Interviewer: The target is an IS200/IS605 family transposase from a Flavobacteriales bacterium: MSTYTKLHFHIVFGTKGRVPCIDQRWRSRLWEYMGGTIRGLGDVPHGVGGWDDHVHLLIDLRPTHVLADVVRELKKASTAWIRQEIGVRTFSWQEGYGAFTVGYREREVIRQYIEQQEVHHRKKGSREELLDLLKEAGIEFDPKHLT

The starting minibinder is: DKETKKALLKEAKKKLKELKKLYKQFKKAKSQKEKVEIMAAIMDLEAALFFIVMEFVNNPEDFQSIKNVFDNAGFEDIPGKDKNGEIVIGHRPQ

Folding the sequences together gives this model.
């Protein structure tokens, strides 16, 4: 009987130097590959997405798995894949990552955002897109705090 | 470079303050649509903060200064290192 509670994480990391090298023509294949990597480790990928310089992942981690090792493997496998299958031979990730524990109920909210990033970024710039979303929700936000 | 890092520290302070405001708004959000929109803003700020922190990781004094900014903002998630020595922001894994 499993009495363990899964650990839910939002993970973010970016390209070395914040180079916008994750091209829209193969970016979705990268997301699929990363999801497959997470599944292959025995964890659950609820969403993988991002933009040309970073990735967002929403995952459930088994309690016996160490997030640090999962992120290390994820970076290693995706680097090899990008270099070999896409052909960006100099690709590398920036050292470091963000990892934020999320509640079970928040998971669907984050998943929806991750899945819709390509549509939103394609239509508008990221900053304008975010400002529009905040205005639609009636949320006040200082635009200078967006980069 | 020194002036650039001072500007980034100020920017990090502003982003952390706004992030705390957004977390409060998220708790008060009434609808799924509103929650998604607030979380979008939260996640974008978290990504921006990640890149700011990475500018400070190459020497201990710089790293301490960005850690102090998080601490002074009242954030529990102070930048540090994971078990493999990689820099992490947010909830650090064991």
């Amino acid at each position: 009987m499993s009495t363990y509670t899964k650990l839910h994480f939002h993970i973010v990391f970016g390209t070395k130097g914040r180079v916008p090298c994750i091209d829209q023509r193969w970016r979705s294949r990268l997301w699929e590959y990363m999801g497959g990597t997470i599944r292959g480790l025995g964890d659950v990928p609820h969403g993988v997405g991002g933009w040309d310089d970073h990735v967002h992942l929403l995952i459930d981690l088994r309690p016996t798995h160490v997030l640090a090792d999962v992120v290390r493997e994820l970076k290693k496998a995706s680097t090899a894949w990008i270099r070999q299958e896409i052909g960006v031979r100099t690709f590398s990730w920036q050292e470091g990552y963000g990892a934020f524990t999320v509640g079970y109920r928040e998971r669907e909210v984050i998943r929806q955002y991750i899945e819709q990033q390509e549509v939103h970024h394609r239509k508008k710039g990221s900053r304008e897109e975010l400002l529009d979303l905040l205005k639609e929700a009636g949320i006040e936000f200082d635009p200078k705090h967006l980069t | 470079d020194k002036e650039t890092k001072k500007a980034l520290l100020k920017e990090a302070k502003k982003k952390l303050k706004e992030l705390k405001k957004l977390y409060k708004q998220f708790k008060k959000a009434k609808s799924q649509k509103e929650k998604v929109e607030i979380m979008a803003a939260i996640m974008d700020l978290e990504a921006a903060l990640f890149f700011i922190v990475m500018e400070f990781v190459n020497n201990p004094e710089d790293f301490q200064s960005i850690k102090n900014v998080f601490d002074n903002a009242g954030f529990e998630d102070i930048p540090g290192k994971d078990k493999n020595g990689e820099i992490v922001i947010g909830h650090r894994p064991q």

Designer: All structures and binding changes here are computed predictions, not measurements.

Interviewer: The first round makes M43F, D82F and G90W. Binder M43 rests against target H10, H56, I110, Y113 and I114, D82 hydrogen-bonds to target Y97, and G90 grazes target A99. Do these mutations disrupt association?

Designer: Yes, predicted association is disrupted. The binder shifts, F82 loses its hold, and the neighbouring loop releases target D69, which may explain the drop.

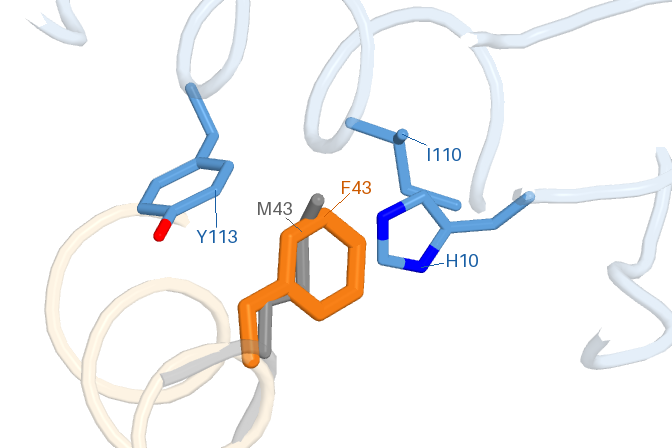
M43F by target H10, I110 and Y113, with the old side chain gray, the new orange and target residues blue. Here and below, any dashes link polar atoms that lie close in one sampled model; the description keeps to bonds found in a majority of the models.

Interviewer: Next come K14S, D82P, E86K and G90L. Binder K14 touches target H145, and E86 pairs with target K75. True or false: variant and parent sequence bind about equally?

Designer: False; predicted binding is worse. L90 gains backbone hydrogen bonds, but losing the salt bridges to target K75 and D69 probably outweighs them.

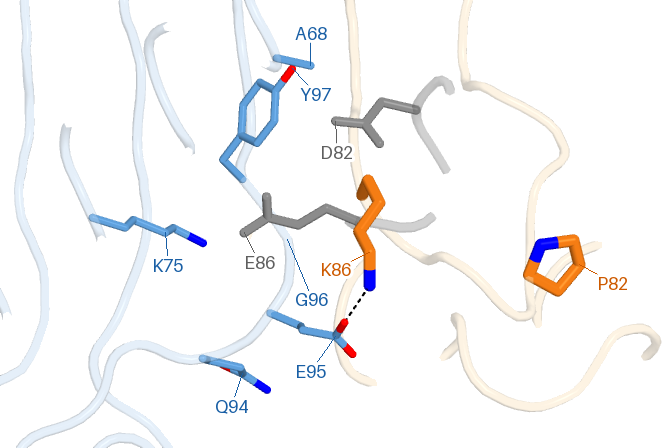
E86K and D82P near target A68, K75 and Y97.

Interviewer: Binder K14 and K15 contact target H145, and V36 meets target V109. Do K14Q, K15L and V36A make the binder stickier?

Designer: No, about equally sticky in the model. Q14 finds target I139 and L15 finds target L134, perhaps an even trade. The parent sequence stays.

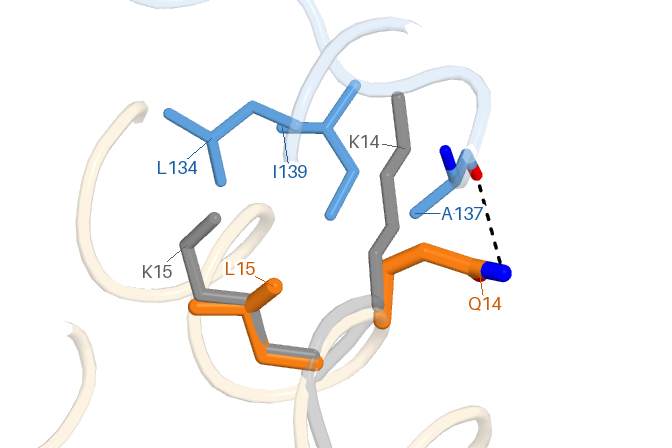
K14Q and K15L near target L134 and I139.

Interviewer: In the binder's second helix, I38 touches target I139 and D44 hydrogen-bonds to target Y113. How would you describe the impact of I38L, M43I and D44V?

Designer: Negative, the prediction says. Both contacts vanish and I43 misses target H10, suggesting a looser fit along this helix.

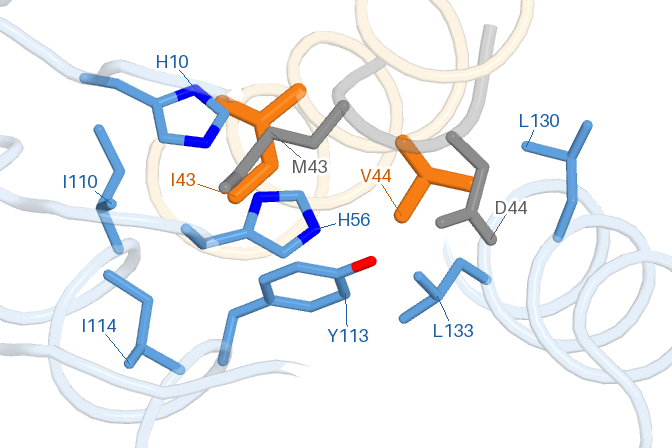
M43I and D44V near target H10, Y113 and L130.

Interviewer: Binder F51 lies against target G14, R18 and H54, while K21 and L45 make only glancing contact. Where does K21E, M43L, L45I and F51L land against the parent sequence?

Designer: Far below it, as modelled. The binder moves, taking L51 to target S126 and E129. Leucine may be a poor substitute for the broad ring.

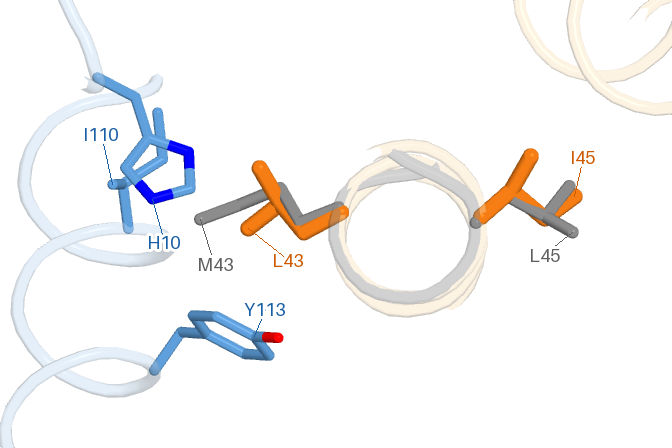
M43L and L45I with target H10, I110 and Y113.

Interviewer: Binder F50 nestles among target F13, Q94, G96 and Y97; A47 and G85 only brush the target. Do A47W, F50E and G85N disrupt association?

Designer: Yes, it is predicted to suffer. E50 keeps only target Y97, and W47 moves onto the patch binder F51 uses. Lost aromatic packing and crowding are plausible causes.

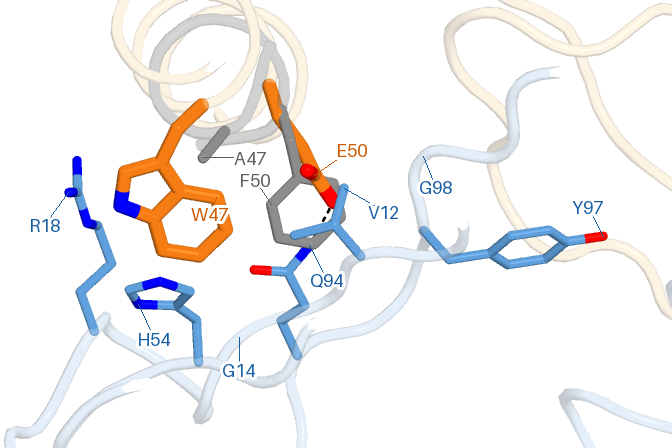
F50E and A47W near target R18, H54 and Y97.

Interviewer: Now E18L, A41M and L45W. Binder E18 and, faintly, L45 touch target H145; A41 meets target L130 and L134. True or false: binding stays about equal?

Designer: True, by prediction, so the parent sequence stays. L18 reaches target F141 and W45 target L146, but extra hydrophobic contact near the target's tail seems to add little.

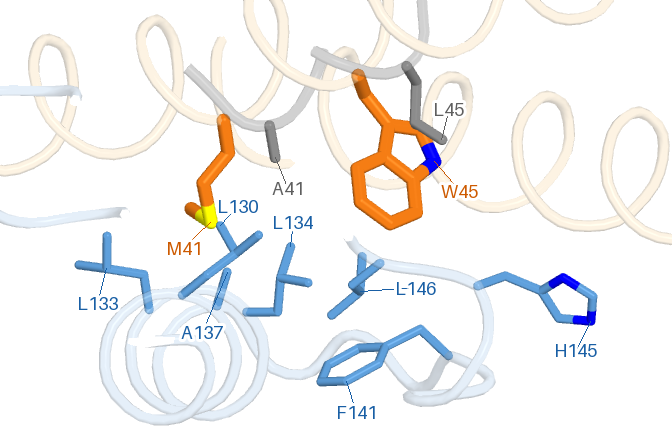
A41M and L45W near target L133, L134 and L146.

Interviewer: Binder M54 touches target Q94 and G96, and I87 pairs its backbone with target Y97. Do E18I, M54S, I87V and G90I make it stickier?

Designer: No, modelled stickiness is about the same, and none is kept. S54 still meets target Q94, and V87 preserves the pairing, probably because valine also suits strands.

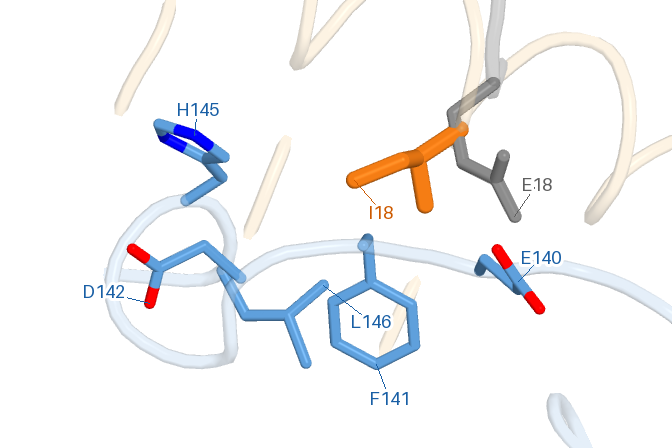
E18I near target F141, H145 and L146.

Interviewer: What is the impact of A47T, F50W and F51Y, changing both aromatics and an alanine that skims target V12?

Designer: Most likely negative, going by the model. W50 keeps its neighbours, while Y51 hydrogen-bonds to target D53's backbone but leaves G14 and H54. Larger, more polar rings may fit less well.

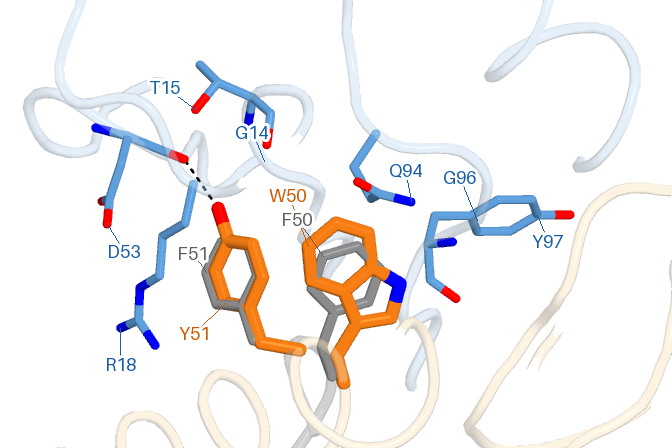
F50W and F51Y near target R18, D53 and Y97.

Interviewer: Binder V88 leans on target Y97, and P93 has no stable partner. Where does the F51N, V88Y and P93I variant land?

Designer: Below the parent sequence in predicted binding. Y88 keeps its contact, but the binder shifts and N51 hydrogen-bonds to target E129. Vacating the ring's site probably hurts.

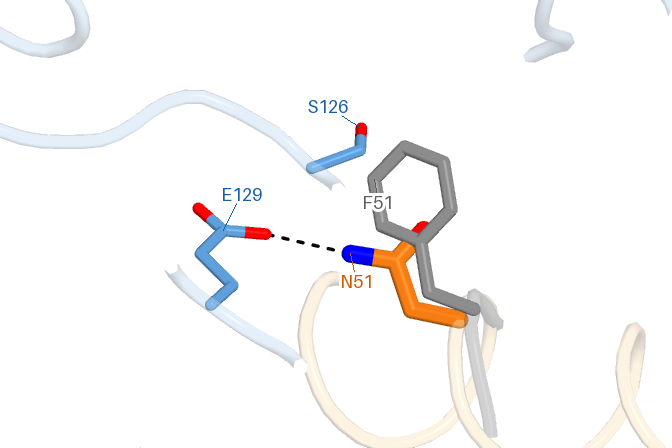
F51N with target S126 and E129.

Interviewer: M43F returns, now with D77L and K81R, at binder strand positions lacking steady contacts. Is association disrupted?

Designer: No, predicted association is greatly promoted, and this becomes the parent sequence. The binder resettles, with F43 against target H10 and L58 and R81 salt-bridging target E95. Unlike the first round, binder D82 is retained, which may matter, but no mutation earns sole credit.

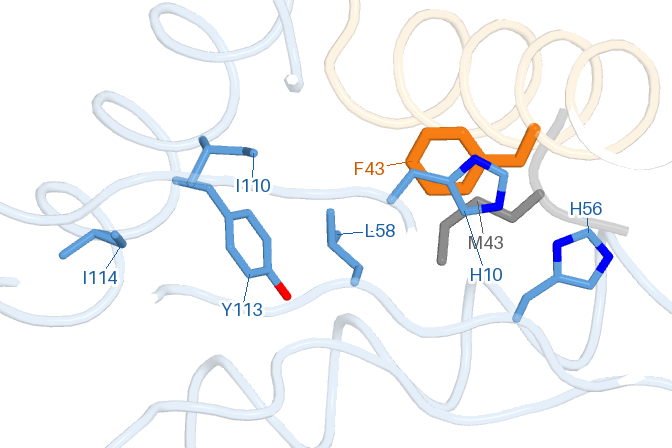
M43F among target H10, L58 and I110.

Interviewer: Next are M39L, D44G, E76K and E86D. Binder M39 now grazes target V109, D44 grazes target H56, E76 has no partner, and E86 pairs with target K75. True or false: binding is about equal?

Designer: False; predicted binding is better, and all four carry forward. L39 sits against target E106, V109 and I110, plausibly tightening the fit. D86 keeps the salt bridge, despite the like charge of target E95 nearby.

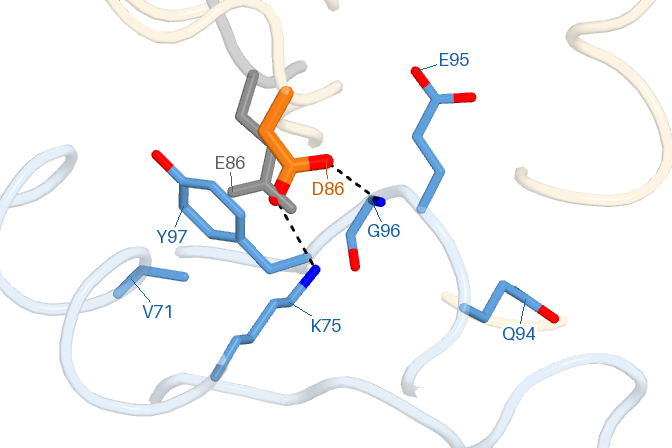
E86D near target K75, E95 and G96.

Interviewer: Binder V36 now touches target Y113 and L133, I87 still pairs with target Y97, and Y23 has no partner. Do Y23R, V36A and I87V make it stickier?

Designer: No, about equally sticky as computed, so they are dropped. A36 still reaches target Y113 and the backbone pairing survives, which apparently suffices.

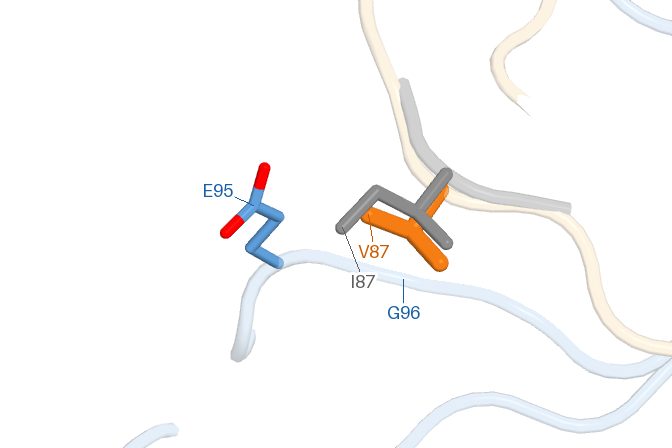
I87V beside target E95 and G96.

Interviewer: Binder F43 contacts target H10, L58, V102 and I110, while D71 and R92 hold nothing steadily. What is the impact of F43L, D71E and R92K?

Designer: Negative, in the prediction. L43 touches only target H10 and Y113. With the other mutations conservative and out of contact, the missing ring is the likeliest cause.

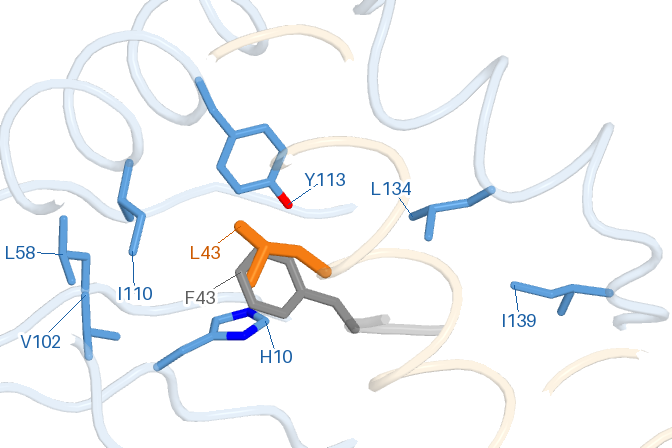
F43L among target H10, L58, V102 and Y113.

Interviewer: Consider L39Q, F50L, D82H and N84S. Binder L39 touches target I110, F50 and D82 meet target Y97, and N84 hydrogen-bonds to target A68 and D69. Where does this land?

Designer: Far below the parent sequence, as predicted. The binder shifts and all those contacts go, along with salt bridges to target D69 and E95. The damage is probably shared.

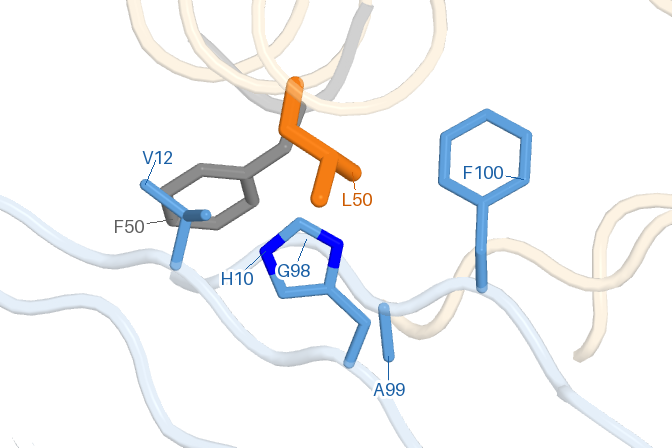
F50L near target V12, G98 and F100.

Interviewer: L39W, F43N, F50N and D86V replace three hydrophobic contacts and the partner of target K75. Do they disrupt association?

Designer: Yes, severely, by prediction. No reliable bound arrangement emerges, so contacts cannot explain it, though asparagines would presumably cover hydrophobic surfaces poorly.

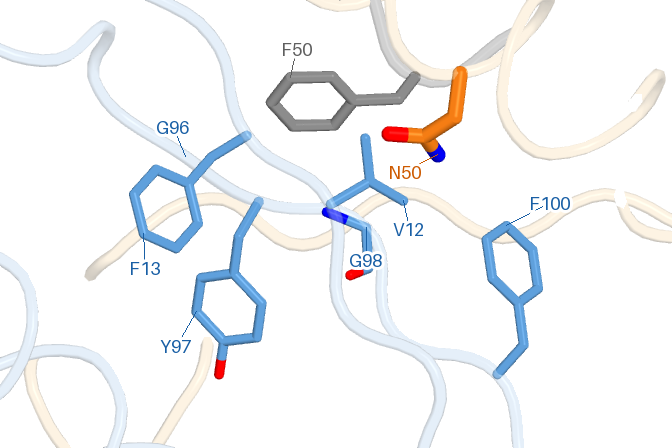
F50N with target V12, Y97 and F100.

Interviewer: Now V36S, G85R and I89Y. Binder V36 touches target Y113 and L133, G85 skims target E95, and I89 pairs with the backbone of target Y97 and A99. About equal binding, true or false?

Designer: False; modelled binding is far worse. The pairing survives, but S36 loses its packing and binder F43 leaves target L58. Since alanine is tolerated at 36, serine's polarity or the bulkier strand residues may cause the shift.

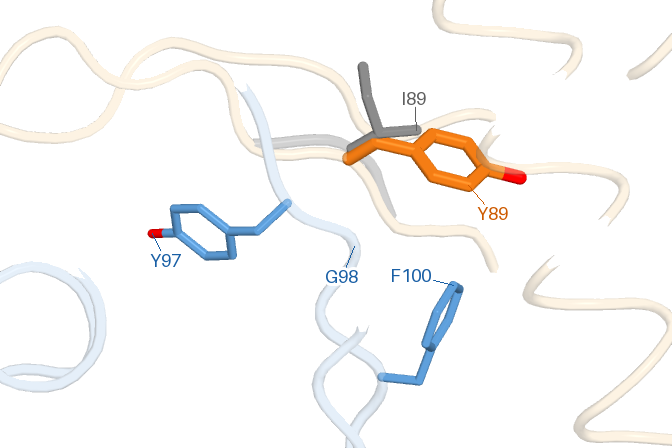
I89Y beside target Y97, G98 and F100.

Interviewer: Binder F26 touches target E106 and V109, F51 covers the target's G14 patch, and K83 and D86 pair with target D69 and K75. Do F26K, F51D, K83E and D86K make it stickier?

Designer: No, far less sticky in the model. New salt bridges form to target E106, R18 and E95, but apparently cannot replace the aromatic packing and original charge pairs.

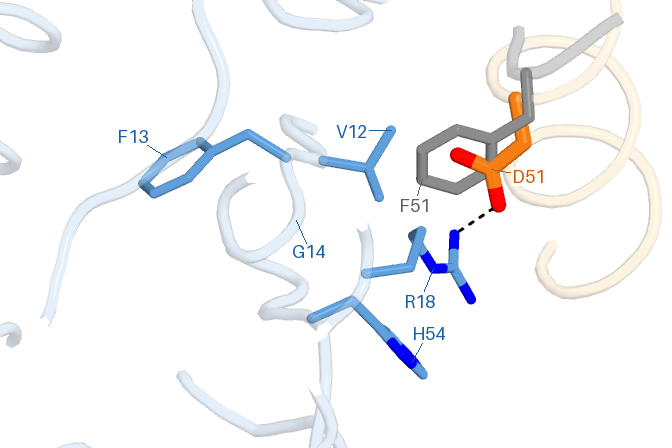
F51D near target G14, R18 and H54.

Interviewer: Which design comes out best?

Designer: The one carrying M39L, M43F, D44G, E76K, D77L, K81R and E86D, predicted to bind far better than the start: DKETKKALLKEAKKKLKELKKLYKQFKKAKSQKEKVEILAAIFGLEAALFFIVMEFVNNPEDFQSIKNVFDNAGFKLIPGRDKNGDIVIGHRPQ

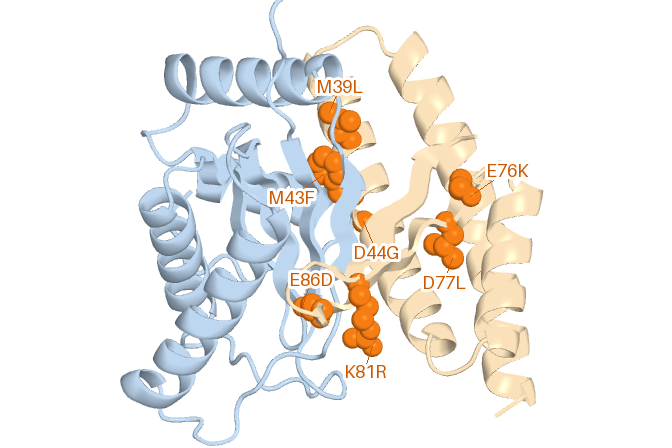
The final complex, with the target pale blue, the binder pale orange and mutated side chains as orange spheres.

Interviewer: What does this target want from a binder?

Designer: The predictions favor a hydrophobic helix face: leucine at 39 against target V109 and I110, and phenylalanines at 43, 50 and 51, against target H10 and L58, Y97 and F100, and G14 and H54 respectively.

They also favor a strand whose backbone at 87 and 89 pairs with target Y97 and A99, supported by matched polar side chains: R81 for target E95, D82 for target Y97, K83 and N84 for target D69, and an acid at 86 for target K75.

Because the mutations come in groups, individual roles are inferred. Still, the predictions argue against replacing those phenylalanines, removing binder D82, or reversing the charges at binder positions 83 and 86.